The binder, a nanobody, covered a mostly helical surface of the flagellar protein FliT from Carnobacterium, where nonpolar side chains lay among amides and charged groups. All structures and changes in binding were predicted by computation, and none was confirmed by measurement.

Target sequence: MTTDTEWAELRTNVLKNIMILMETWNGSPDEAVEIIAGNQENLDHLKAIEQKLSEDAAFQYTQAEKQLLTVIIPCQQQMMAAIRGEKLKLMNKMKQINQKNKVRDNYVSVERASVFIDKGV

Starting nanobody sequence: QVQLVESGGGLVQAGGSLRLSCAASGSIPSANIYGWYRQAPGKERELVAAISSRGTIVYADSVKGRFTISRDNAKNTVYLQMNSLKPEDTAVYYCNFQYRTRYPGGTYVEDYWGKGTPVTVSS

Computed backbone of the complex, before any changes:
Amino acid sequence: MTTDTEWAELRTNVLKNIMILMETWNGSPDEAVEIIAGNQENLDHLKAIEQKLSEDAAFQYTQAEKQLLTVIIPCQQQMMAAIRGEKLKLMNKMKQINQKNKVRDNYVSVERASVFIDKGV
Amino acid sequence: QVQLVESGGGLVQAGGSLRLSCAASGSIPSANIYGWYRQAPGKERELVAAISSRGTIVYADSVKGRFTISRDNAKNTVYLQMNSLKPEDTAVYYCNFQYRTRYPGGTYVEDYWGKGTPVTVSS
């Protein structure tokens, strides 16, 4: 079994992985979808780490981790806004031309990735 | 693949300074982040500082104001200027390098570590 200290070290590294993917976003909705999907494994790791940490350790980010989150959270908000804008644009286009089922399903899956941010950082 | 070589560690008296370097060799993608970690005897490895290709800089609270991370992209090298050193800074310092890469079906991060360079700060 991995100790709390080893799990906390892994948390910092996972947050760095998330940040480099998000801060290098080119601004397009298509790449935002790719990055959010690529971060799903990192979000799963964070969830597993938090389940293994003691309650106190799980709720106490270090100052370095808080600094990483100050970059991550605004990037995620902007990426989600770009995806929502593209979804609305495509839904309006599909109302005029065709059925809208396929596009909505893709963007619903991407929005699950925002659960990480709701932890109140 | 990327290889990392740290240098600049050694023995120094409290209050002194050291400058660590870490050179990355190989094909270096543009979306990347360097980090310095340290591991003191009997303790877990901790992040000391990081600097991304976008210029984002992070410091551990214990070193803020004393240490400065910088990078030279032409040399693929990251530096850690360590001033006002304390005995508590005694550790093996590791260079870490992460970069974004893509493959069919997604994007991910590669993660590389140096062998470490020891720093000893005497009283």

Residues were numbered sequentially along each chain, not by an antibody scheme. All edits were in the binder, and each mutant was compared with its parent, the best design up to that point.

The mutant carrying p.Ile57Pro, p.Tyr108Ile and p.Asp111Asn was predicted to bind far more weakly than the starting design. Binder Asp111 in CDR3 had hydrogen-bonded to target Asn13, while Ile57 and Tyr108 had only grazed the target. The mutant could not be placed reliably, and the loss could not be assigned to any one edit.

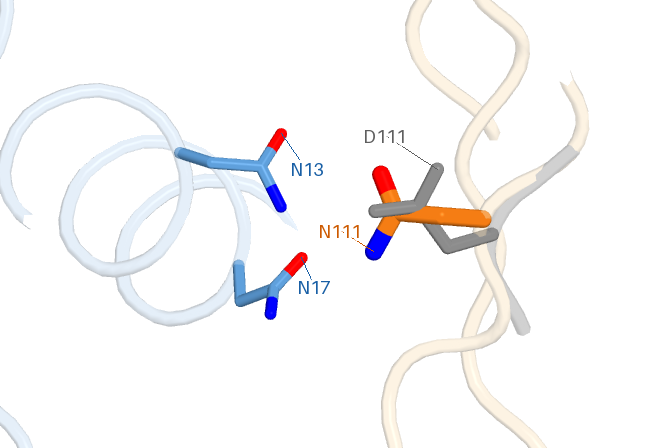
The p.Asp111Asn edit is overlaid on the parent's pose near target Asn13 and Asn17, with the old side chain gray, the new one orange and target residues blue. These views use one predicted model apiece and draw its polar contacts as dashes; a bond that most other predictions lack is treated as absent in the text.

With p.Val109Ile in CDR3, the modelled interaction got stronger. Both side chains rested against target Asn17, Ile20 and Leu21, and isoleucine's extra carbon probably filled this largely nonpolar patch better. Binder Gln98 also gained a hydrogen bond to target Lys16. This mutant became the parent.

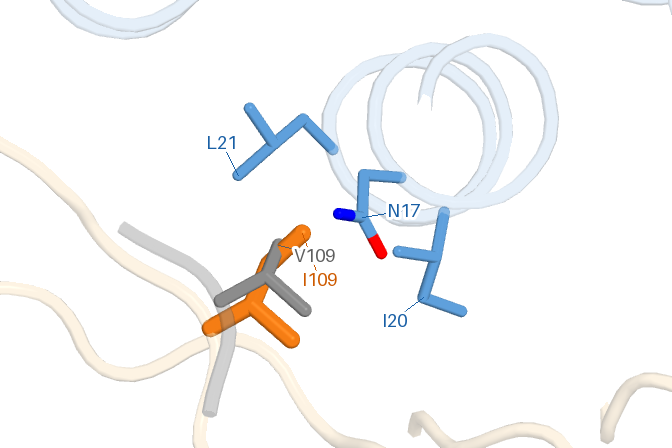
The p.Val109Ile edit is shown with target Asn17, Ile20 and Leu21.

The CDR2 edit p.Thr56Ile was predicted to destabilize the complex severely. Binder Thr56 had lain against target Met19 and Val71 while hydrogen-bonding to target Glu23. No dependable pose emerged for the mutant, but isoleucine has no hydroxyl, so loss of that bond was a likely cause. The parent was kept.

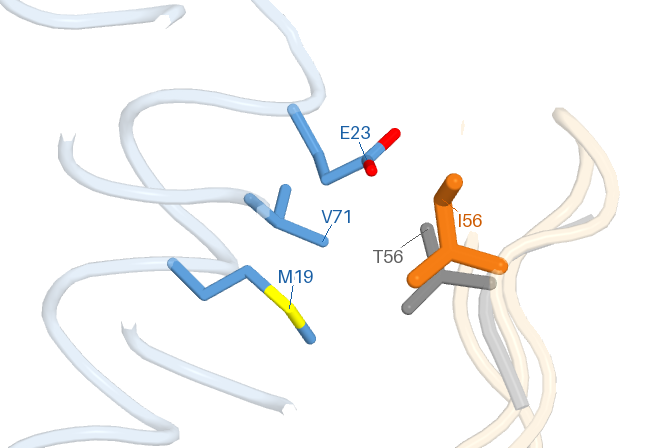
The p.Thr56Ile edit is shown with target Met19, Glu23 and Val71.

Combining p.Thr56Lys, p.Tyr59Ile and p.Gly105Asn made the modelled interaction much weaker, and the mutant was dropped. Its position on the target was uncertain. Lysine could in principle pair with target Glu23, but may have been too long for the space binder Thr56 occupied. The other edits, at a backbone contact with target Gln67 and a marginal one with target Glu34, could also have contributed.

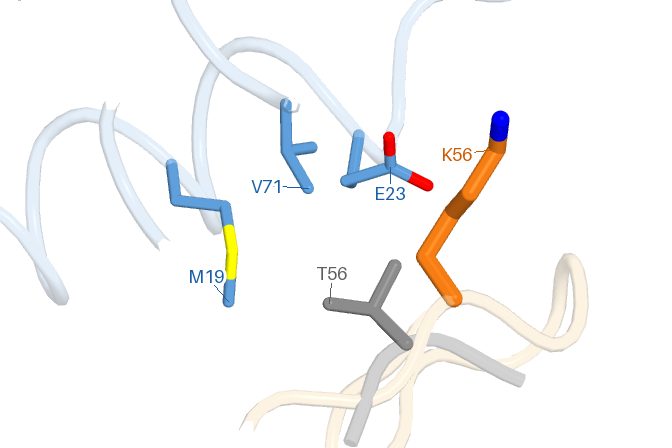
The p.Thr56Lys edit is shown with target Met19, Glu23 and Val71.

A mutant with p.Val58Ile, p.Arg100Val and p.Gly106Arg was predicted to bind more tightly. In CDR2, Ile58 kept valine's contacts with target Ala64, Gln67 and Leu68. In CDR3, Val100 gave up arginine's salt bridge to target Glu31 and hydrogen bonds to target Thr24, and nestled against target Ile20, Leu21 and Thr24. Binder Arg102 took up hydrogen bonding to that threonine, while Arg106 made no lasting contact. Better nonpolar packing may have explained the gain, although no edit was isolated. All three were carried forward.

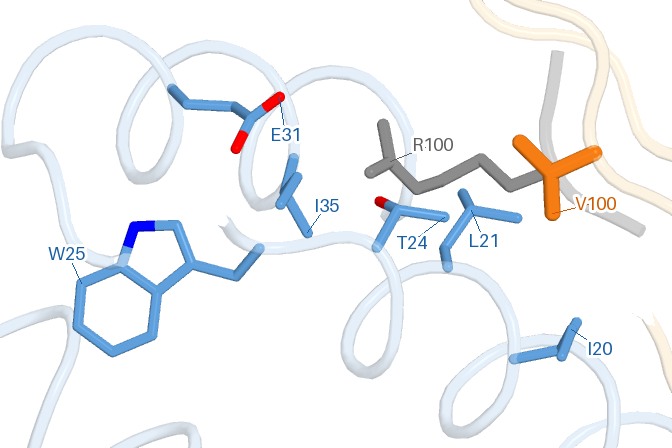
The p.Arg100Val edit is shown with target Ile20, Leu21, Thr24, Trp25, Glu31 and Ile35.

Predicted binding was essentially unchanged by p.Tyr59Phe. This CDR2 residue hydrogen-bonded to target Gln67 through its backbone both before and after, so the tyrosine hydroxyl appeared dispensable. The parent was retained.

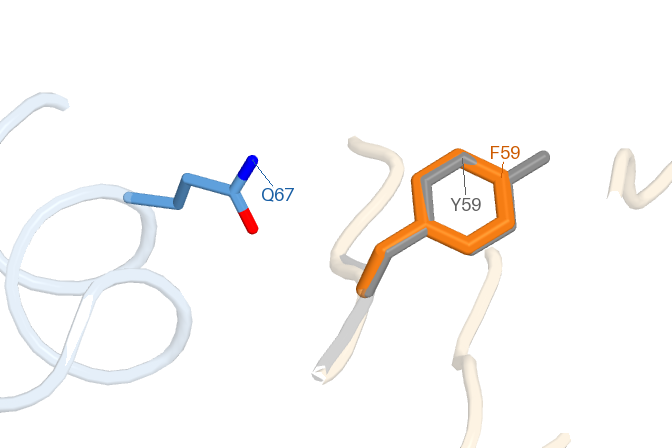
The p.Tyr59Phe edit is shown with target Gln67.

The p.Tyr59Gln edit likewise left the modelled interaction about the same and was not adopted. The backbone bond to target Gln67 survived removal of the whole ring, suggesting that an aromatic side chain was unnecessary here.

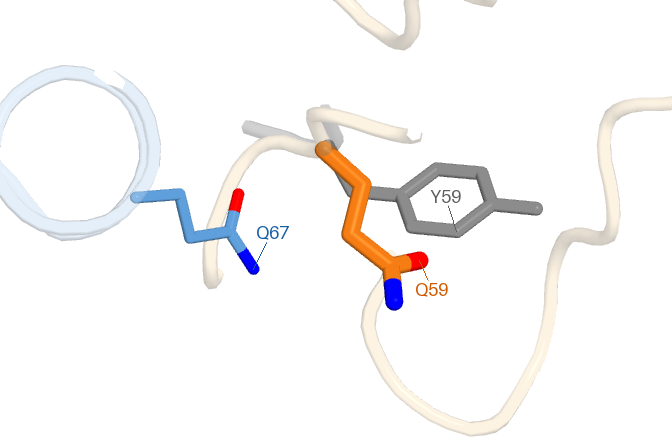
The p.Tyr59Gln edit is shown with target Gln67.

The p.Arg102Gln mutant was predicted to bind more weakly. In the parent, this CDR3 arginine hydrogen-bonded to target Thr24, and both lay against and formed a salt bridge with target Glu31. Glutamine preserved only the hydrogen bond, so the charge and reach of arginine seemed to matter beside this acidic residue. Arginine was kept.

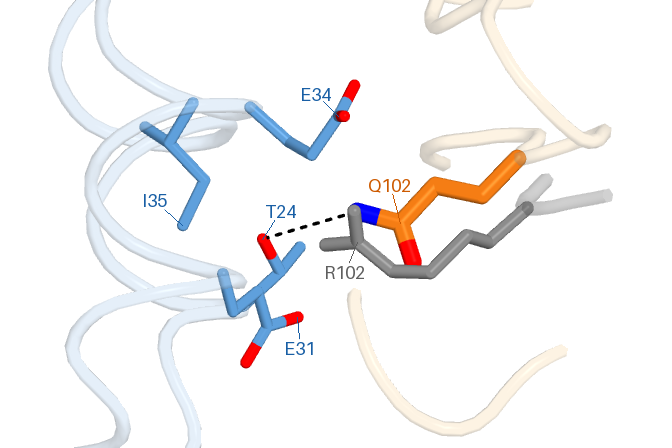
The p.Arg102Gln edit is shown with target Thr24, Glu31, Glu34 and Ile35.

Together, p.Ser52Thr, p.Thr56Ile and p.Gln98Glu were predicted to destabilize the complex greatly. Binder Thr52 kept serine's hydrogen bond to target Glu23, but Ile56 lost both its bond to that glutamate and its contact with target Met19, resting on target Val71 instead. Binder Glu98 traded hydrogen bonds to target Lys16 and Asn17 for a salt bridge to the lysine. Since p.Thr56Ile had been very unfavorable alone, the other edits could not be judged. None was kept.

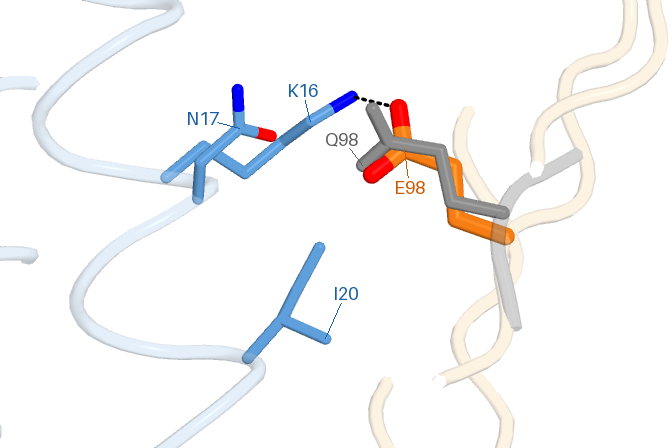
The p.Gln98Glu edit is shown with target Lys16, Asn17 and Ile20.

The CDR3 edit p.Tyr103Lys had no appreciable effect on predicted binding. Neither residue made sustained contact with the target, which probably explained why so different a side chain was tolerated. The parent stayed in place.

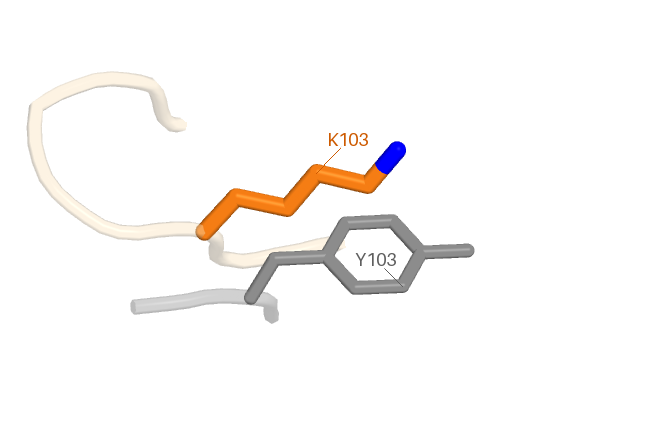
The p.Tyr103Lys edit is shown, with no target residue near enough to be drawn.

With p.Gln98His, the modelled interaction became much weaker. Histidine kept this CDR3 position's hydrogen bond to target Asn17 but merely leaned on target Lys16. Framework contacts also shifted: binder Leu47 lost its backbone bond to target Glu9, while binder Arg45 gained a salt bridge there. The rigid ring probably could not reproduce the geometry of glutamine's amide, which both donates and accepts hydrogen bonds. The edit was discarded.

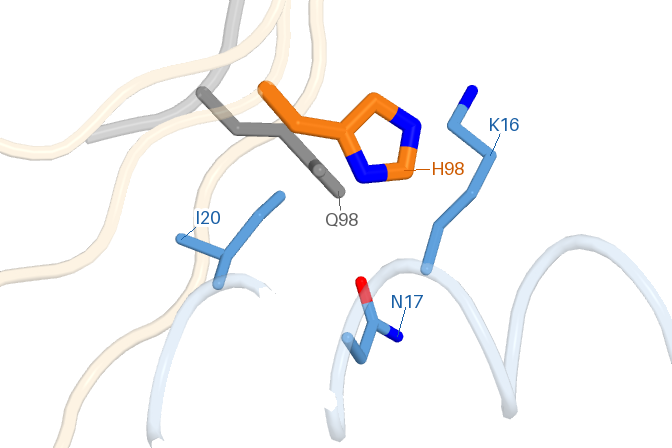
The p.Gln98His edit is shown with target Lys16, Asn17 and Ile20.

The p.Gln98Leu edit was predicted to destabilize the complex and was also set aside. Leucine, which lacks side-chain polar groups, only brushed target Lys16 and Asn17, and binder Ile109 lost contact with target Ile20. The missing hydrogen bonds plausibly caused the decline, but the contacts did not explain why it was milder than with histidine.

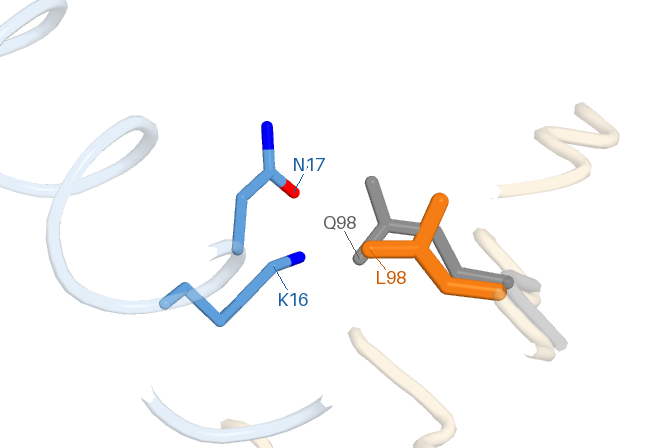
The p.Gln98Leu edit is shown with target Lys16 and Asn17.

The mutant bearing p.Ser52Leu, p.Ile57Arg, p.Tyr59Leu and p.Thr107Pro was predicted to bind far more weakly. No reliable pose was obtained. Leucine removed the hydroxyl through which binder Ser52 bonded to target Glu23, and proline may have distorted CDR3 where Thr107 met target Leu21. The individual effects were unresolved, and the parent was kept.

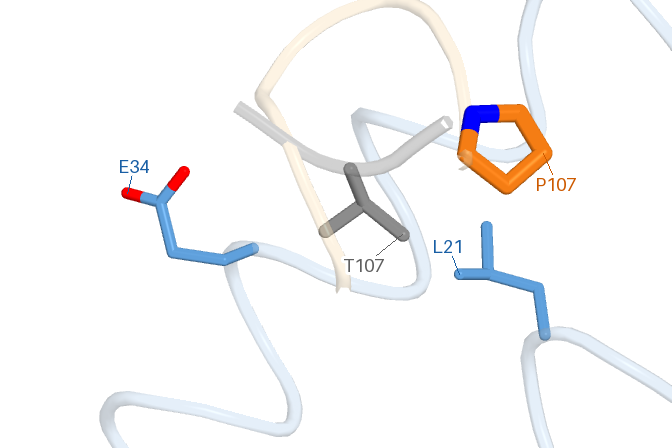
The p.Thr107Pro edit is shown with target Leu21 and Glu34.

A large drop in predicted binding followed p.Gln98Lys. The new lysine hydrogen-bonded to target Asn13 and Asn17, but lay against target Lys16 without glutamine's bond to it, bringing like charges together. Binder Tyr37 and Leu47 lost their bonds to target Asn13 and Glu9, respectively. Glutamine was retained, apparently favored because no replacement hydrogen-bonded to both target Lys16 and Asn17.

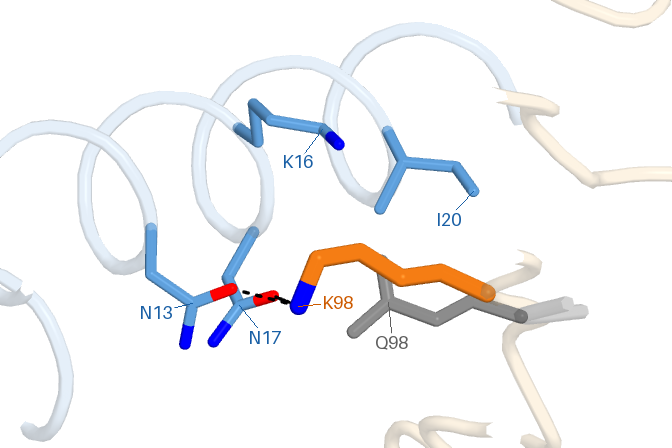
The p.Gln98Lys edit is shown with target Asn13, Lys16, Asn17 and Ile20.

The combination of p.Ala31Ile, p.Ile33Ala, p.Thr107Leu and p.Tyr108Val was predicted to stabilize the complex. In CDR1, Ile31 packed against target Glu23 and Thr24, where alanine had scarcely reached the threonine, while Ala33 largely withdrew from target Lys16 and Ile20. In CDR3, Leu107 extended threonine's contact with target Leu21 to target Glu34 and Ile35, and position 108 remained without a steady partner. Binder Tyr59 lost its backbone bond to target Gln67. Broader packing at binder positions 31 and 107 was a plausible but untested source of the gain. This mutant became the parent.

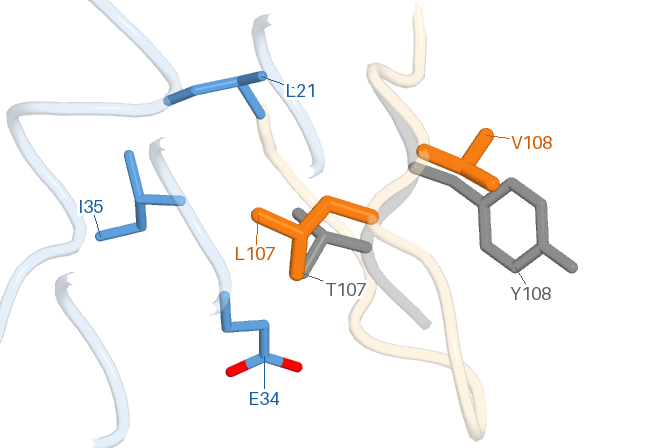
The p.Thr107Leu and p.Tyr108Val edits are shown with target Leu21, Glu34 and Ile35.

The reversion p.Ala33Ile left predicted binding much as it was. Isoleucine restored packing against target Lys16 and Ile20, so these contacts seemed to add little on balance, and the alanine was unlikely to have driven the preceding gain. The parent kept Ala33.

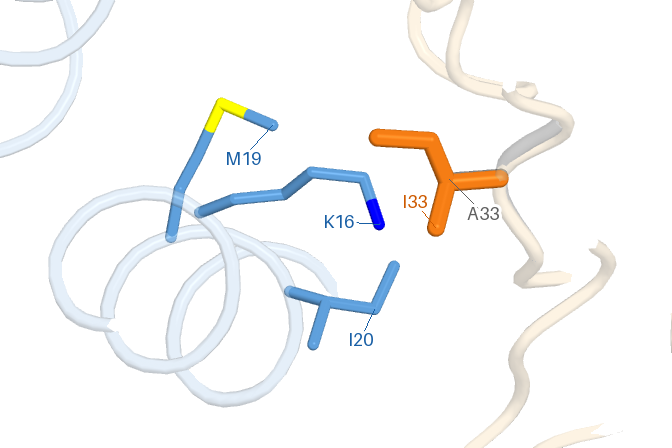
The p.Ala33Ile edit is shown with target Lys16, Met19 and Ile20.

The modelled interaction got weaker with p.Ile31Trp, p.Ile58Val and p.Leu107Ile. Binder Trp31 added contact with target Ile20 and a hydrogen bond to target Glu23, but Val58 lost target Gln67 and Ile107 lost target Glu34. Binder Asn96 also lost its hydrogen bond to target Lys16. The bulky tryptophan may have shifted the binder, or the other edits may have loosened its packing, and these possibilities were not separated. The parent was retained.

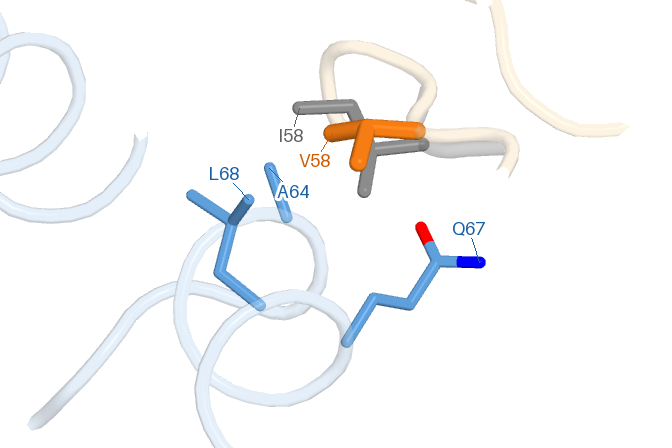
The p.Ile58Val edit is shown with target Ala64, Gln67 and Leu68.

Introducing p.Ser52Phe, p.Val100Trp, p.Arg102Leu and p.Ile109Met was predicted to destabilize the complex severely, and the mutant could not be positioned with confidence. The edits removed binder Ser52's hydroxyl beside target Glu23 and binder Arg102's charge beside target Glu31 and Glu34. They also put a much larger and a more flexible side chain against target Ile20 and Leu21. Any of these changes could have contributed, and none was kept.

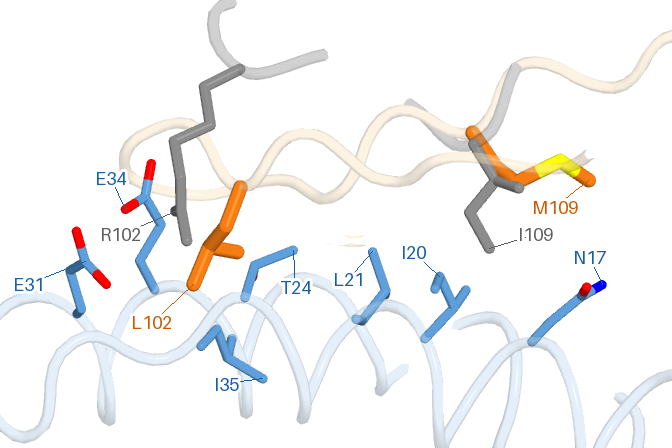
The p.Arg102Leu and p.Ile109Met edits are overlaid on the parent's pose with target Asn17, Ile20, Leu21, Thr24, Glu31, Glu34 and Ile35.

The best design overall carried p.Ala31Ile, p.Ile33Ala, p.Val58Ile, p.Arg100Val, p.Gly106Arg, p.Thr107Leu, p.Tyr108Val and p.Val109Ile. It was predicted to bind far more tightly than the starting design, and its interface was modelled with confidence.

Final nanobody sequence: QVQLVESGGGLVQAGGSLRLSCAASGSIPSINAYGWYRQAPGKERELVAAISSRGTIIYADSVKGRFTISRDNAKNTVYLQMNSLKPEDTAVYYCNFQYVTRYPGRLVIEDYWGKGTPVTVSS

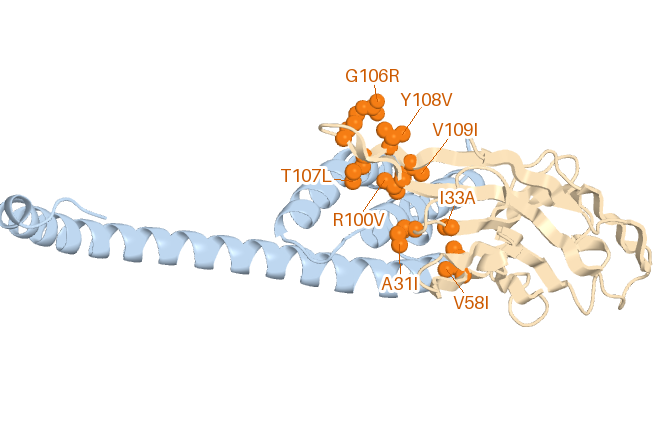
The whole final complex is shown with the target pale blue, the binder pale orange and the side chains that differ from the start as orange spheres.

For this target, the predictions favored aliphatic packing flanked by specific polar contacts. Binder Val100, Leu107 and Ile109 covered the patch around target Ile20, Leu21 and Ile35, binder Ile31 met target Glu23 and Thr24, and binder Ile58 met target Ala64, Gln67 and Leu68. Of these, only Ile109 was shown to help on its own. Among polar residues, the predictions favored a small hydroxyl side chain at binder position 56 facing target Glu23, glutamine at 98 spanning target Lys16 and Asn17, and arginine at 102 beside target Thr24, Glu31 and Glu34. Binder Ser52 also bonded to target Glu23, but was never changed alone. Binder positions 33, 59 and 103 tolerated the single edits tried.

The predictions argued against replacing binder Gln98, removing the hydroxyl of binder Thr56 or neutralizing binder Arg102. Prolines in the binding loops and large aromatics at binder positions 31, 52 or 100 also warranted caution, although they appeared only alongside other edits.